Mutating a minibinder against a SET domain methyltransferase

A tyrosine on a helix, with acidic residues around it and a strand edge nearby, marks the binding site on this target, a SET domain-containing protein-lysine N-methyltransferase from the Parcubacteria group. Every statement about binding here was inferred from predicted structures, and nothing was measured.

Target sequence: MKSFVYKNVRRKKGLAGDGLFAINDIRAGELVVDFSTGPGTYLPTPEADVLYEEGNDYMLQVDDDLFFAAADKHELEDADFINHSCEPNCGVRGSLQIVAMCDIKTGEEITFDYAMSESSDFQMQCRCGARTCRSIITGNDWKSPILQKRYSGYFSDYLQKKMVKDPRAS

Starting binder, 63 residues: GREYLRITLRFKDYLRKIKEGAPDAEEARREFEELIRKRAARAGMSPEQAEAIIEERLRELEQ

Folding the sequences together gives this model.
Amino acid sequence: MKSFVYKNVRRKKGLAGDGLFAINDIRAGELVVDFSTGPGTYLPTPEADVLYEEGNDYMLQVDDDLFFAAADKHELEDADFINHSCEPNCGVRGSLQIVAMCDIKTGEEITFDYAMSESSDFQMQCRCGARTCRSIITGNDWKSPILQKRYSGYFSDYLQKKMVKDPRAS
Amino acid sequence: GREYLRITLRFKDYLRKIKEGAPDAEEARREFEELIRKRAARAGMSPEQAEAIIEERLRELEQ
């Protein structure tokens, strides 16, 4: 089983570790990564916590209390090395697909914003270099009206459902 | 990797004991602080950032 990575994308070393990069131009709408064809399984929060505590940080949240991850971190694939950016060129489709939100030029890093999928209690320092970099990424970022407008249609299905049921009316 | 600090169910159990004033609340507080420092370091955070997270989470219990 192997996660899909688009033919114009390759894993390369970057300043902050490995990343995915365009080796040819990519048009908006193209499927770039699909985790559903790979070795991952669905893990409830208690099982995901165990993996995190063992040092596996390569998980994708797919529901309030559910993650998709390979149980064995030795099964990491090129797809798993897609990085966060506060000014990404890709978005989430469904729960496990990453698609180009815009045309992507050769040499650009393939990125998405963790706000598109993550709602767990976490903090990550971000040094992506974007003009609009949030500096600290958290599981509350999806609630931002600015990000909801910017990424409209590119949030994981479970977050999109939460926005419809609770449009920030508290 | 991803280099983030995640507040797992284990952390939440410590915080619950502290908030409730359980018989082992002081031990739970020490364990919470030690674990935050370890996981923050793993996430590439400075000691100062770890202490800020500890202070914020303990302050939130008083609300």

That tyrosine is the target's Tyr52, flanked by Asp49, Glu53 and Asp57. In the starting model, the binder's short strand lay against it and paired with the target's backbone from Asp121 to Gln123, while the binder's helices added contacts on either side. Each variant was made from the running best, initially this design, and compared with it. All mutations are in the binder.

The first variant was R2V/T8K/R42N, and predicted affinity fell sharply. Arg2, in the opening loop, had hydrogen-bonded to the target's Tyr114 and Ile82. Thr8, just past the strand, had bonded to Glu53, and Arg42, in the second helix, had formed a salt bridge with Asp57. No reliable bound pose emerged. Removing two arginines beside an acidic surface may have contributed, but the mutations cannot be judged separately.

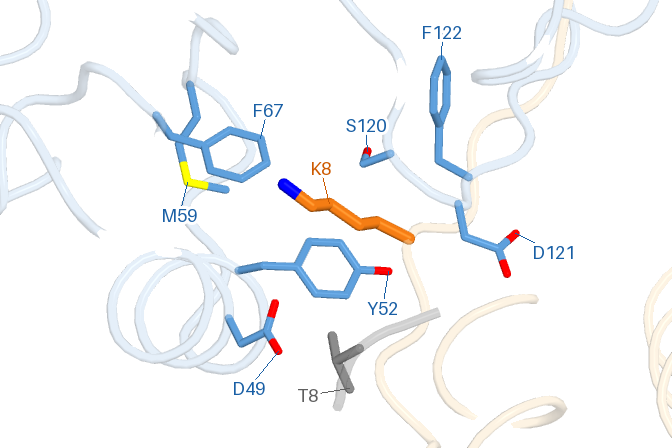
T8K overlaid on the earlier pose near target Asp49, Tyr52 and Phe67, with the old side chain gray, the new one orange and target residues blue. Only one of the repeated predictions is pictured each time, with dashes for its possible hydrogen bonds; the text follows the consensus of the predictions, so the two can differ.

R6I/I7N/R57Y also brought a large fall in predicted affinity, with no dependable placement of the binder. The strand's Arg6 and the third helix's Arg57 had formed salt bridges with the target's Asp49 and Asp121, respectively, and Ile7 had rested against Asp121. Neither isoleucine nor tyrosine supplies a positive charge, a plausible source of the loss.

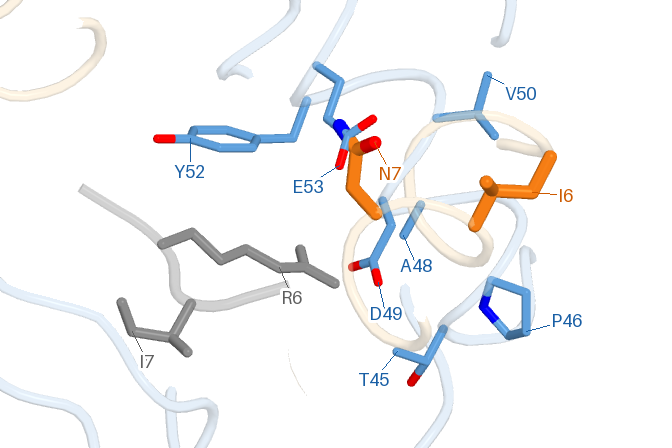
R6I/I7N overlaid on the earlier pose, with target Pro46, Asp49, Tyr52 and Glu53.

With R6Y alone, predicted affinity dropped steeply. Besides pairing with the target's Asp49, Arg6 had lain against Tyr52 and Phe67. Arginine suits such a spot because its flexible stem and flat, charged tip can contact rings while reaching a carboxylate. Tyrosine offers a flat surface without the charge, and the complex could no longer be modelled with confidence.

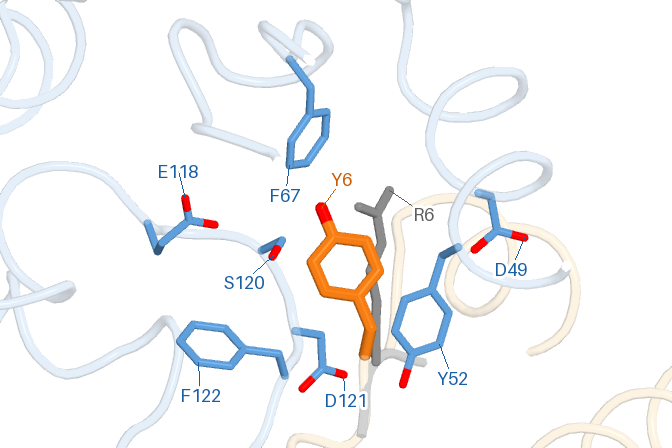
R6Y among target Asp49, Tyr52, Phe67 and Phe122.

R2Q/E3W/R42S left predicted affinity about level. Gln2 gave up the arginine's hydrogen bonds and only grazed the target's Gln125, while Ser42 made no lasting contact. The binder's Tyr4 and Thr8 lost hydrogen bonds too. However, where Glu3 had hardly reached the target, Trp3 lay against Gln123, Met124, Gln125 and Ile136 and formed a backbone bond with Gln125. Gains apparently offset losses, so Arg2 and Arg42 were replaceable in this combination. The starting design remained the running best.

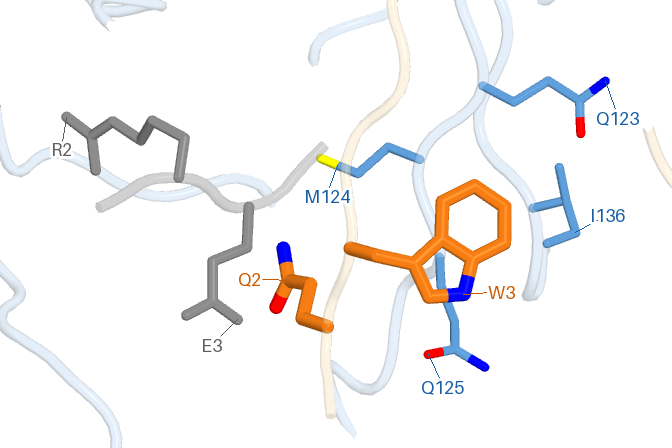
R2Q/E3W beside target Gln123, Met124, Gln125 and Ile136, with the old binder overlaid on the new pose.

Predicted affinity fell far for Y4W/L5E/Q49K, which had no trustworthy pose. On the binder's strand, Tyr4 had fitted against the target's Tyr52, Asp57, Phe122 and Met124, and Leu5 had paired with the backbone of Gln123. In the third helix, Gln49 had bonded to Gln125. Tryptophan may have been too bulky, or glutamate, a weaker strand former than leucine, may have loosened the pairing.

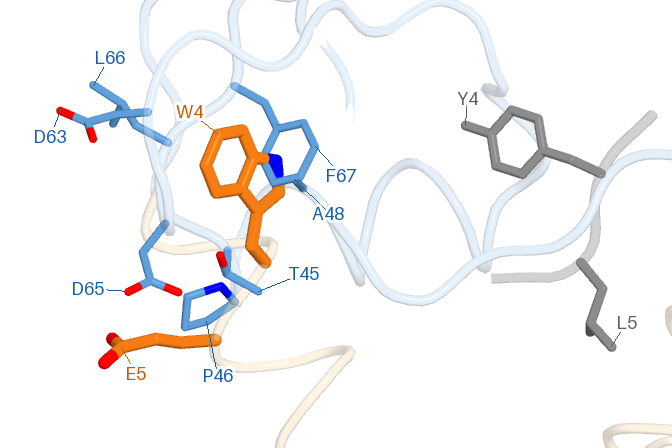
Y4W/L5E overlaid on the earlier pose, with target Thr45, Pro46, Ala48 and Phe67.

The variant L9F/R39S/E56R lost a great deal of predicted affinity. Leu9, in the first helix, had packed against the target's Pro46, with a backbone hydrogen bond to Asp49. The helical residues Arg39 and Glu56 had only brushed the target. A rigid ring might fit poorly against the proline, although without a credible pose this remained a guess.

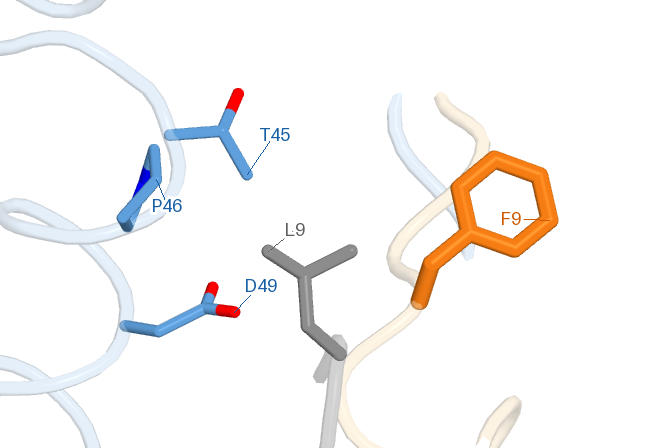
L9F overlaid on the earlier pose, beside target Thr45, Pro46 and Asp49.

For R6M, predicted affinity was again far lower, and the binder found no convincing position. Methionine is long and flexible enough to imitate arginine's stem against the target's Tyr52 and Phe67, but cannot form a salt bridge with Asp49. This single mutation suggested that nonpolar packing was not enough at position 6.

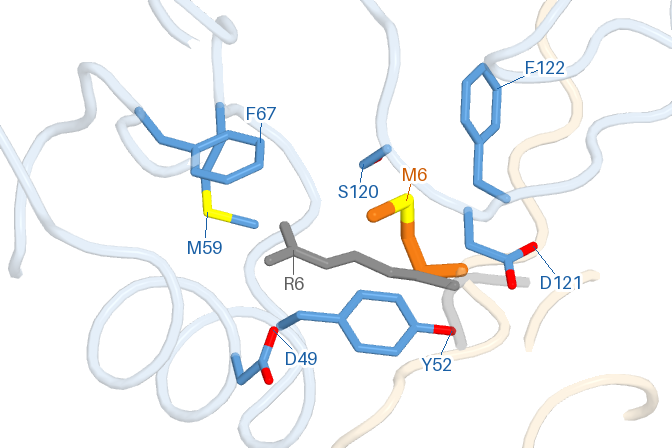
R6M overlaid on the earlier pose, among target Asp49, Tyr52, Met59 and Phe67.

G1Y/R10E/R39E sent predicted affinity sharply down and left the pose unresolved. The terminal Gly1 had made no stable contact, but Arg10, in the first helix, had formed a salt bridge with the target's Glu53, and Arg39 had sat close to that same residue. Both charge reversals would put acid near acid, making repulsion a reasonable explanation.

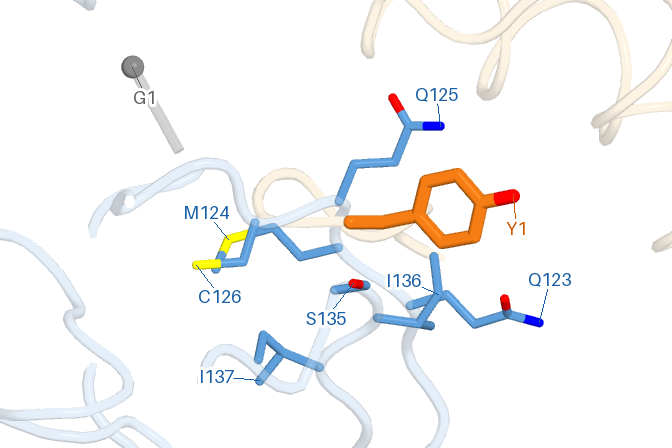
G1Y overlaid on the earlier pose, near target Gln123, Met124, Gln125 and Ile136.

A large fall in predicted affinity followed R2V/T8K/M45H, again without a reliable pose. The loop residue Met45 had rested on the target's Gln123. The other mutations, shared with the first variant, replaced Arg2 and the small Thr8, which had nestled against Asp49 and Tyr52. The repeat cast suspicion on that pair without separating them. Lysine's charge should suit the acids here, but its length might not.

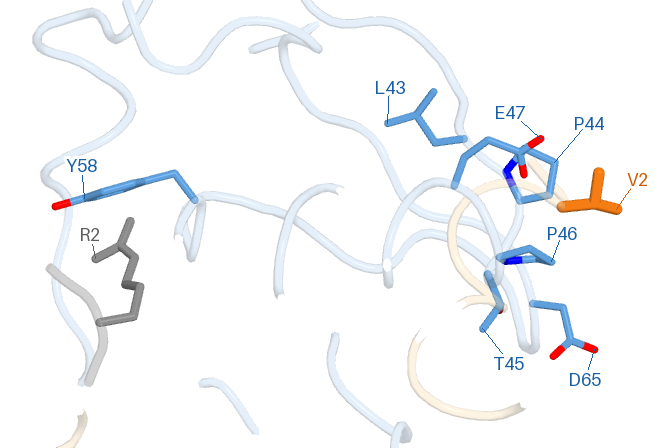
R2V overlaid on the earlier pose, with target Pro44, Pro46, Glu47 and Tyr58.

R6W lowered predicted affinity greatly, and no well-defined complex was obtained. Tryptophan offers a broad ring to the target's Tyr52 and Phe67, but no charge for Asp49. Like tyrosine and methionine before it, it pointed to a need for arginine's charge, shape or both.

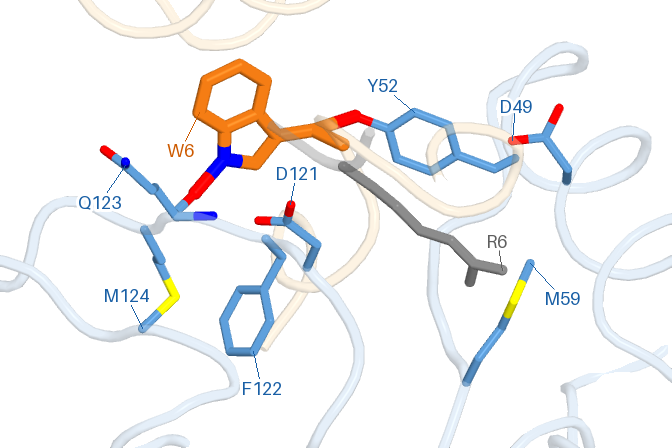
R6W among target Asp49, Tyr52, Met59 and Phe122.

With I53W, predicted affinity fell steeply. The binder's Ile53, in the third helix, had packed against the target's Gln123, beside the paired strands. The variant had no dependable pose, suggesting that this modest contact occupied a space unsuited to a large ring.

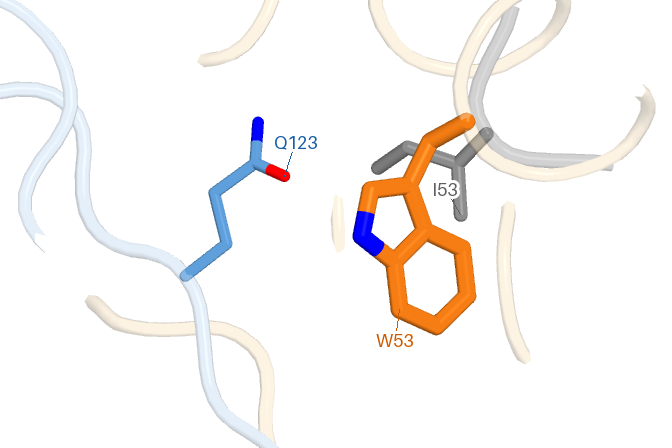
I53W next to target Gln123.

Next came E3L/E33K/R39L, and predicted affinity rose. In the second helix, Leu39 packed against the target's Tyr52, which Arg39 had only skimmed. Leu3, like the glutamate before it, barely reached Asp57 and Met124, and position 33 stayed out of contact. Elsewhere in the binder, Arg6 gained contacts with Ala48 and Phe122 and Arg42 with Gly55, while Arg2 left Tyr58. Nonpolar cover for the tyrosine is a plausible benefit, as is less negative charge near an acidic site, but no mutation was isolated. All three were carried into the new running best.

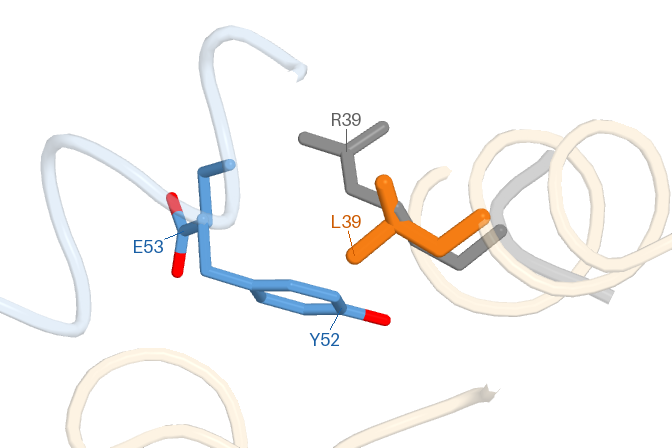
R39L beside target Tyr52 and Glu53.

On that background, R2Y/Y4V/L9I caused a large fall in predicted affinity, though a pose was still obtained. Tyr2 lay on the target's Met124, whereas Arg2 had touched Tyr114. Val4 retained Phe122 and Met124 but no longer packed against Tyr52 or Asp57, and Ile9 kept Pro46 but lost Thr45. The unchanged Arg6 traded its salt bridge with Asp49 for one with Glu118. Reduced packing on Tyr52 and this displaced arginine may both have mattered.

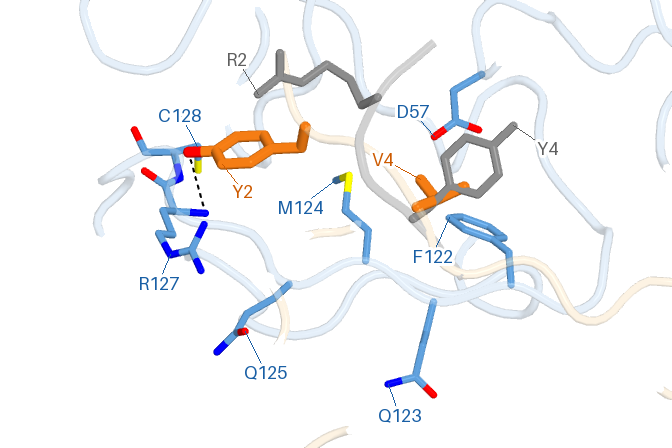
Y4V/R2Y with target Asp57, Phe122, Gln123 and Met124.

Predicted affinity dropped far below the running best with G1S/L5I/R57W, and the pose became uncertain. Gly1 had only grazed the target's Asp57 and Tyr58. Leu5 had paired with Gln123 through its backbone, which isoleucine could in principle also do. The most evident chemical loss was the salt bridge from the binder's Arg57 to Asp121, though its share of the fall is unknown.

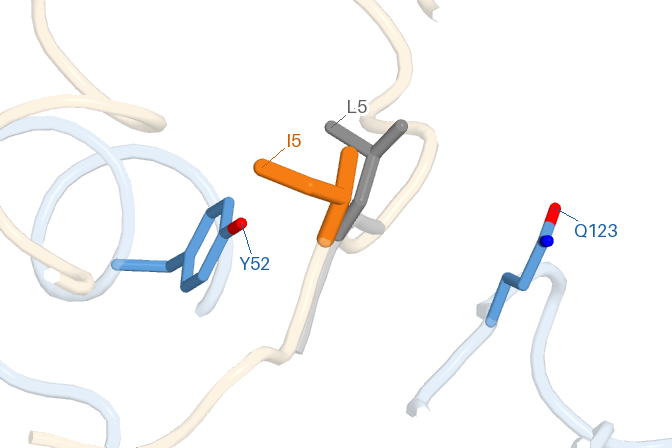
L5I with target Tyr52 and Gln123.

The single mutation I53R cut predicted affinity heavily and gave no reliable pose. Arginine could in principle hydrogen-bond to the target's Gln123, on which Ile53 had rested, yet it fared as poorly as tryptophan. Both are larger than isoleucine, so a compact nonpolar side chain probably fits best, whether against the target or within the binder's own fold.

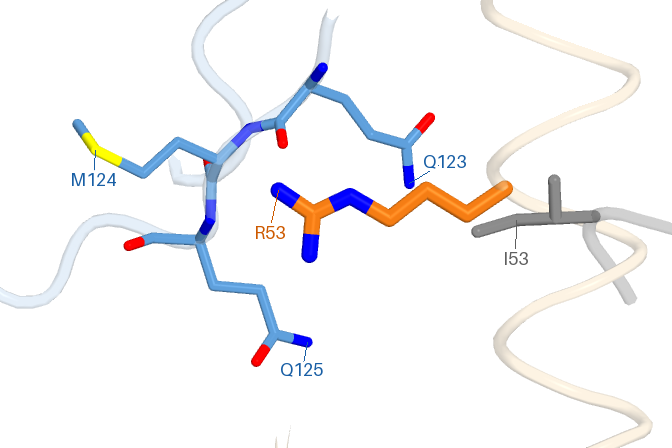
I53R overlaid on the earlier pose, near target Gln123, Met124 and Gln125.

F11G raised predicted affinity and was kept. Neither phenylalanine nor glycine at this first-helix position made steady contact with the target. Elsewhere, the binder's Leu3 gained packing and a backbone bond with Gln125, extending the strand pairing, and Lys12 settled against Asp121. Tyr4 lost its hydrogen bonds and its contact with Asp57. Removing the ring may have let the binder shift, but the contacts do not fully explain the gain, particularly as glycine usually destabilizes helices.

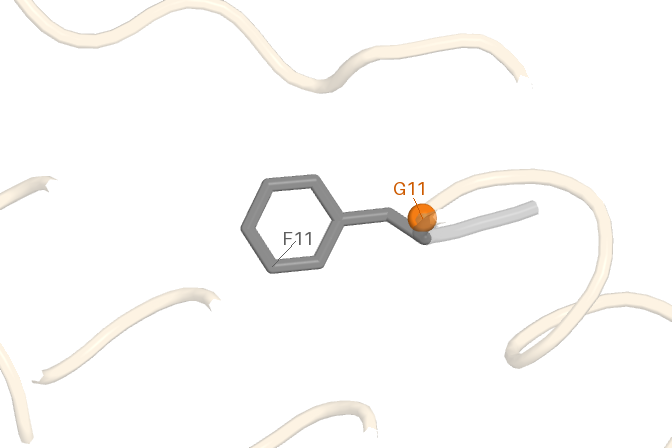
F11G, with no target residue close enough to be drawn.

The best design overall thus carried E3L/F11G/E33K/R39L. Its interface was modelled with confidence, and its predicted affinity was far above that of the start.

Final binder: GRLYLRITLRGKDYLRKIKEGAPDAEEARREFKELIRKLAARAGMSPEQAEAIIEERLRELEQ

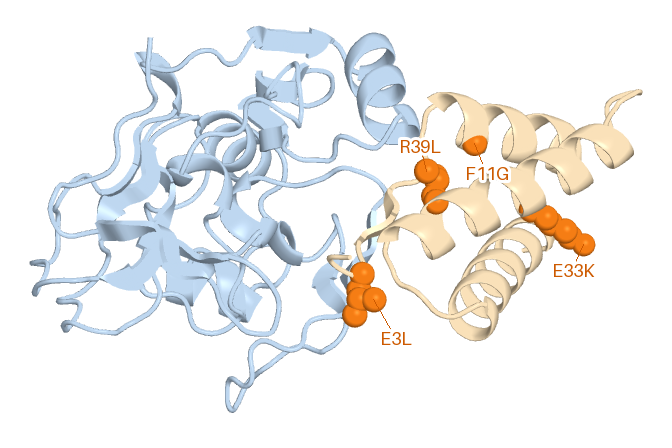
The final complex, with the target pale blue, the binder pale orange and the side chains that differ from the start as orange spheres.

For this target, the predictions favor a binder that pairs with the strand edge while surrounding Tyr52. Backbone bonds from binder positions 3, 5 and 7 meet the target's Gln125, Gln123 and Asp121. The clearest side-chain preferences are arginine at position 6, reaching Asp49 while lying against Tyr52 and Phe67, and a compact nonpolar residue such as isoleucine at 53, against Gln123. With less certainty, since they were changed only in combinations, the models favor tyrosine at 4 and leucine at 39 on Tyr52, a small polar threonine at 8, leucine at 9 against Pro46, and arginines at 10 and 57 for Glu53 and Asp121. Glycine was preferred to phenylalanine at 11, apparently through an indirect effect. The predictions argue against uncharged replacements for Arg6, larger side chains at 53 and, more tentatively, acidic residues facing the target's Glu53.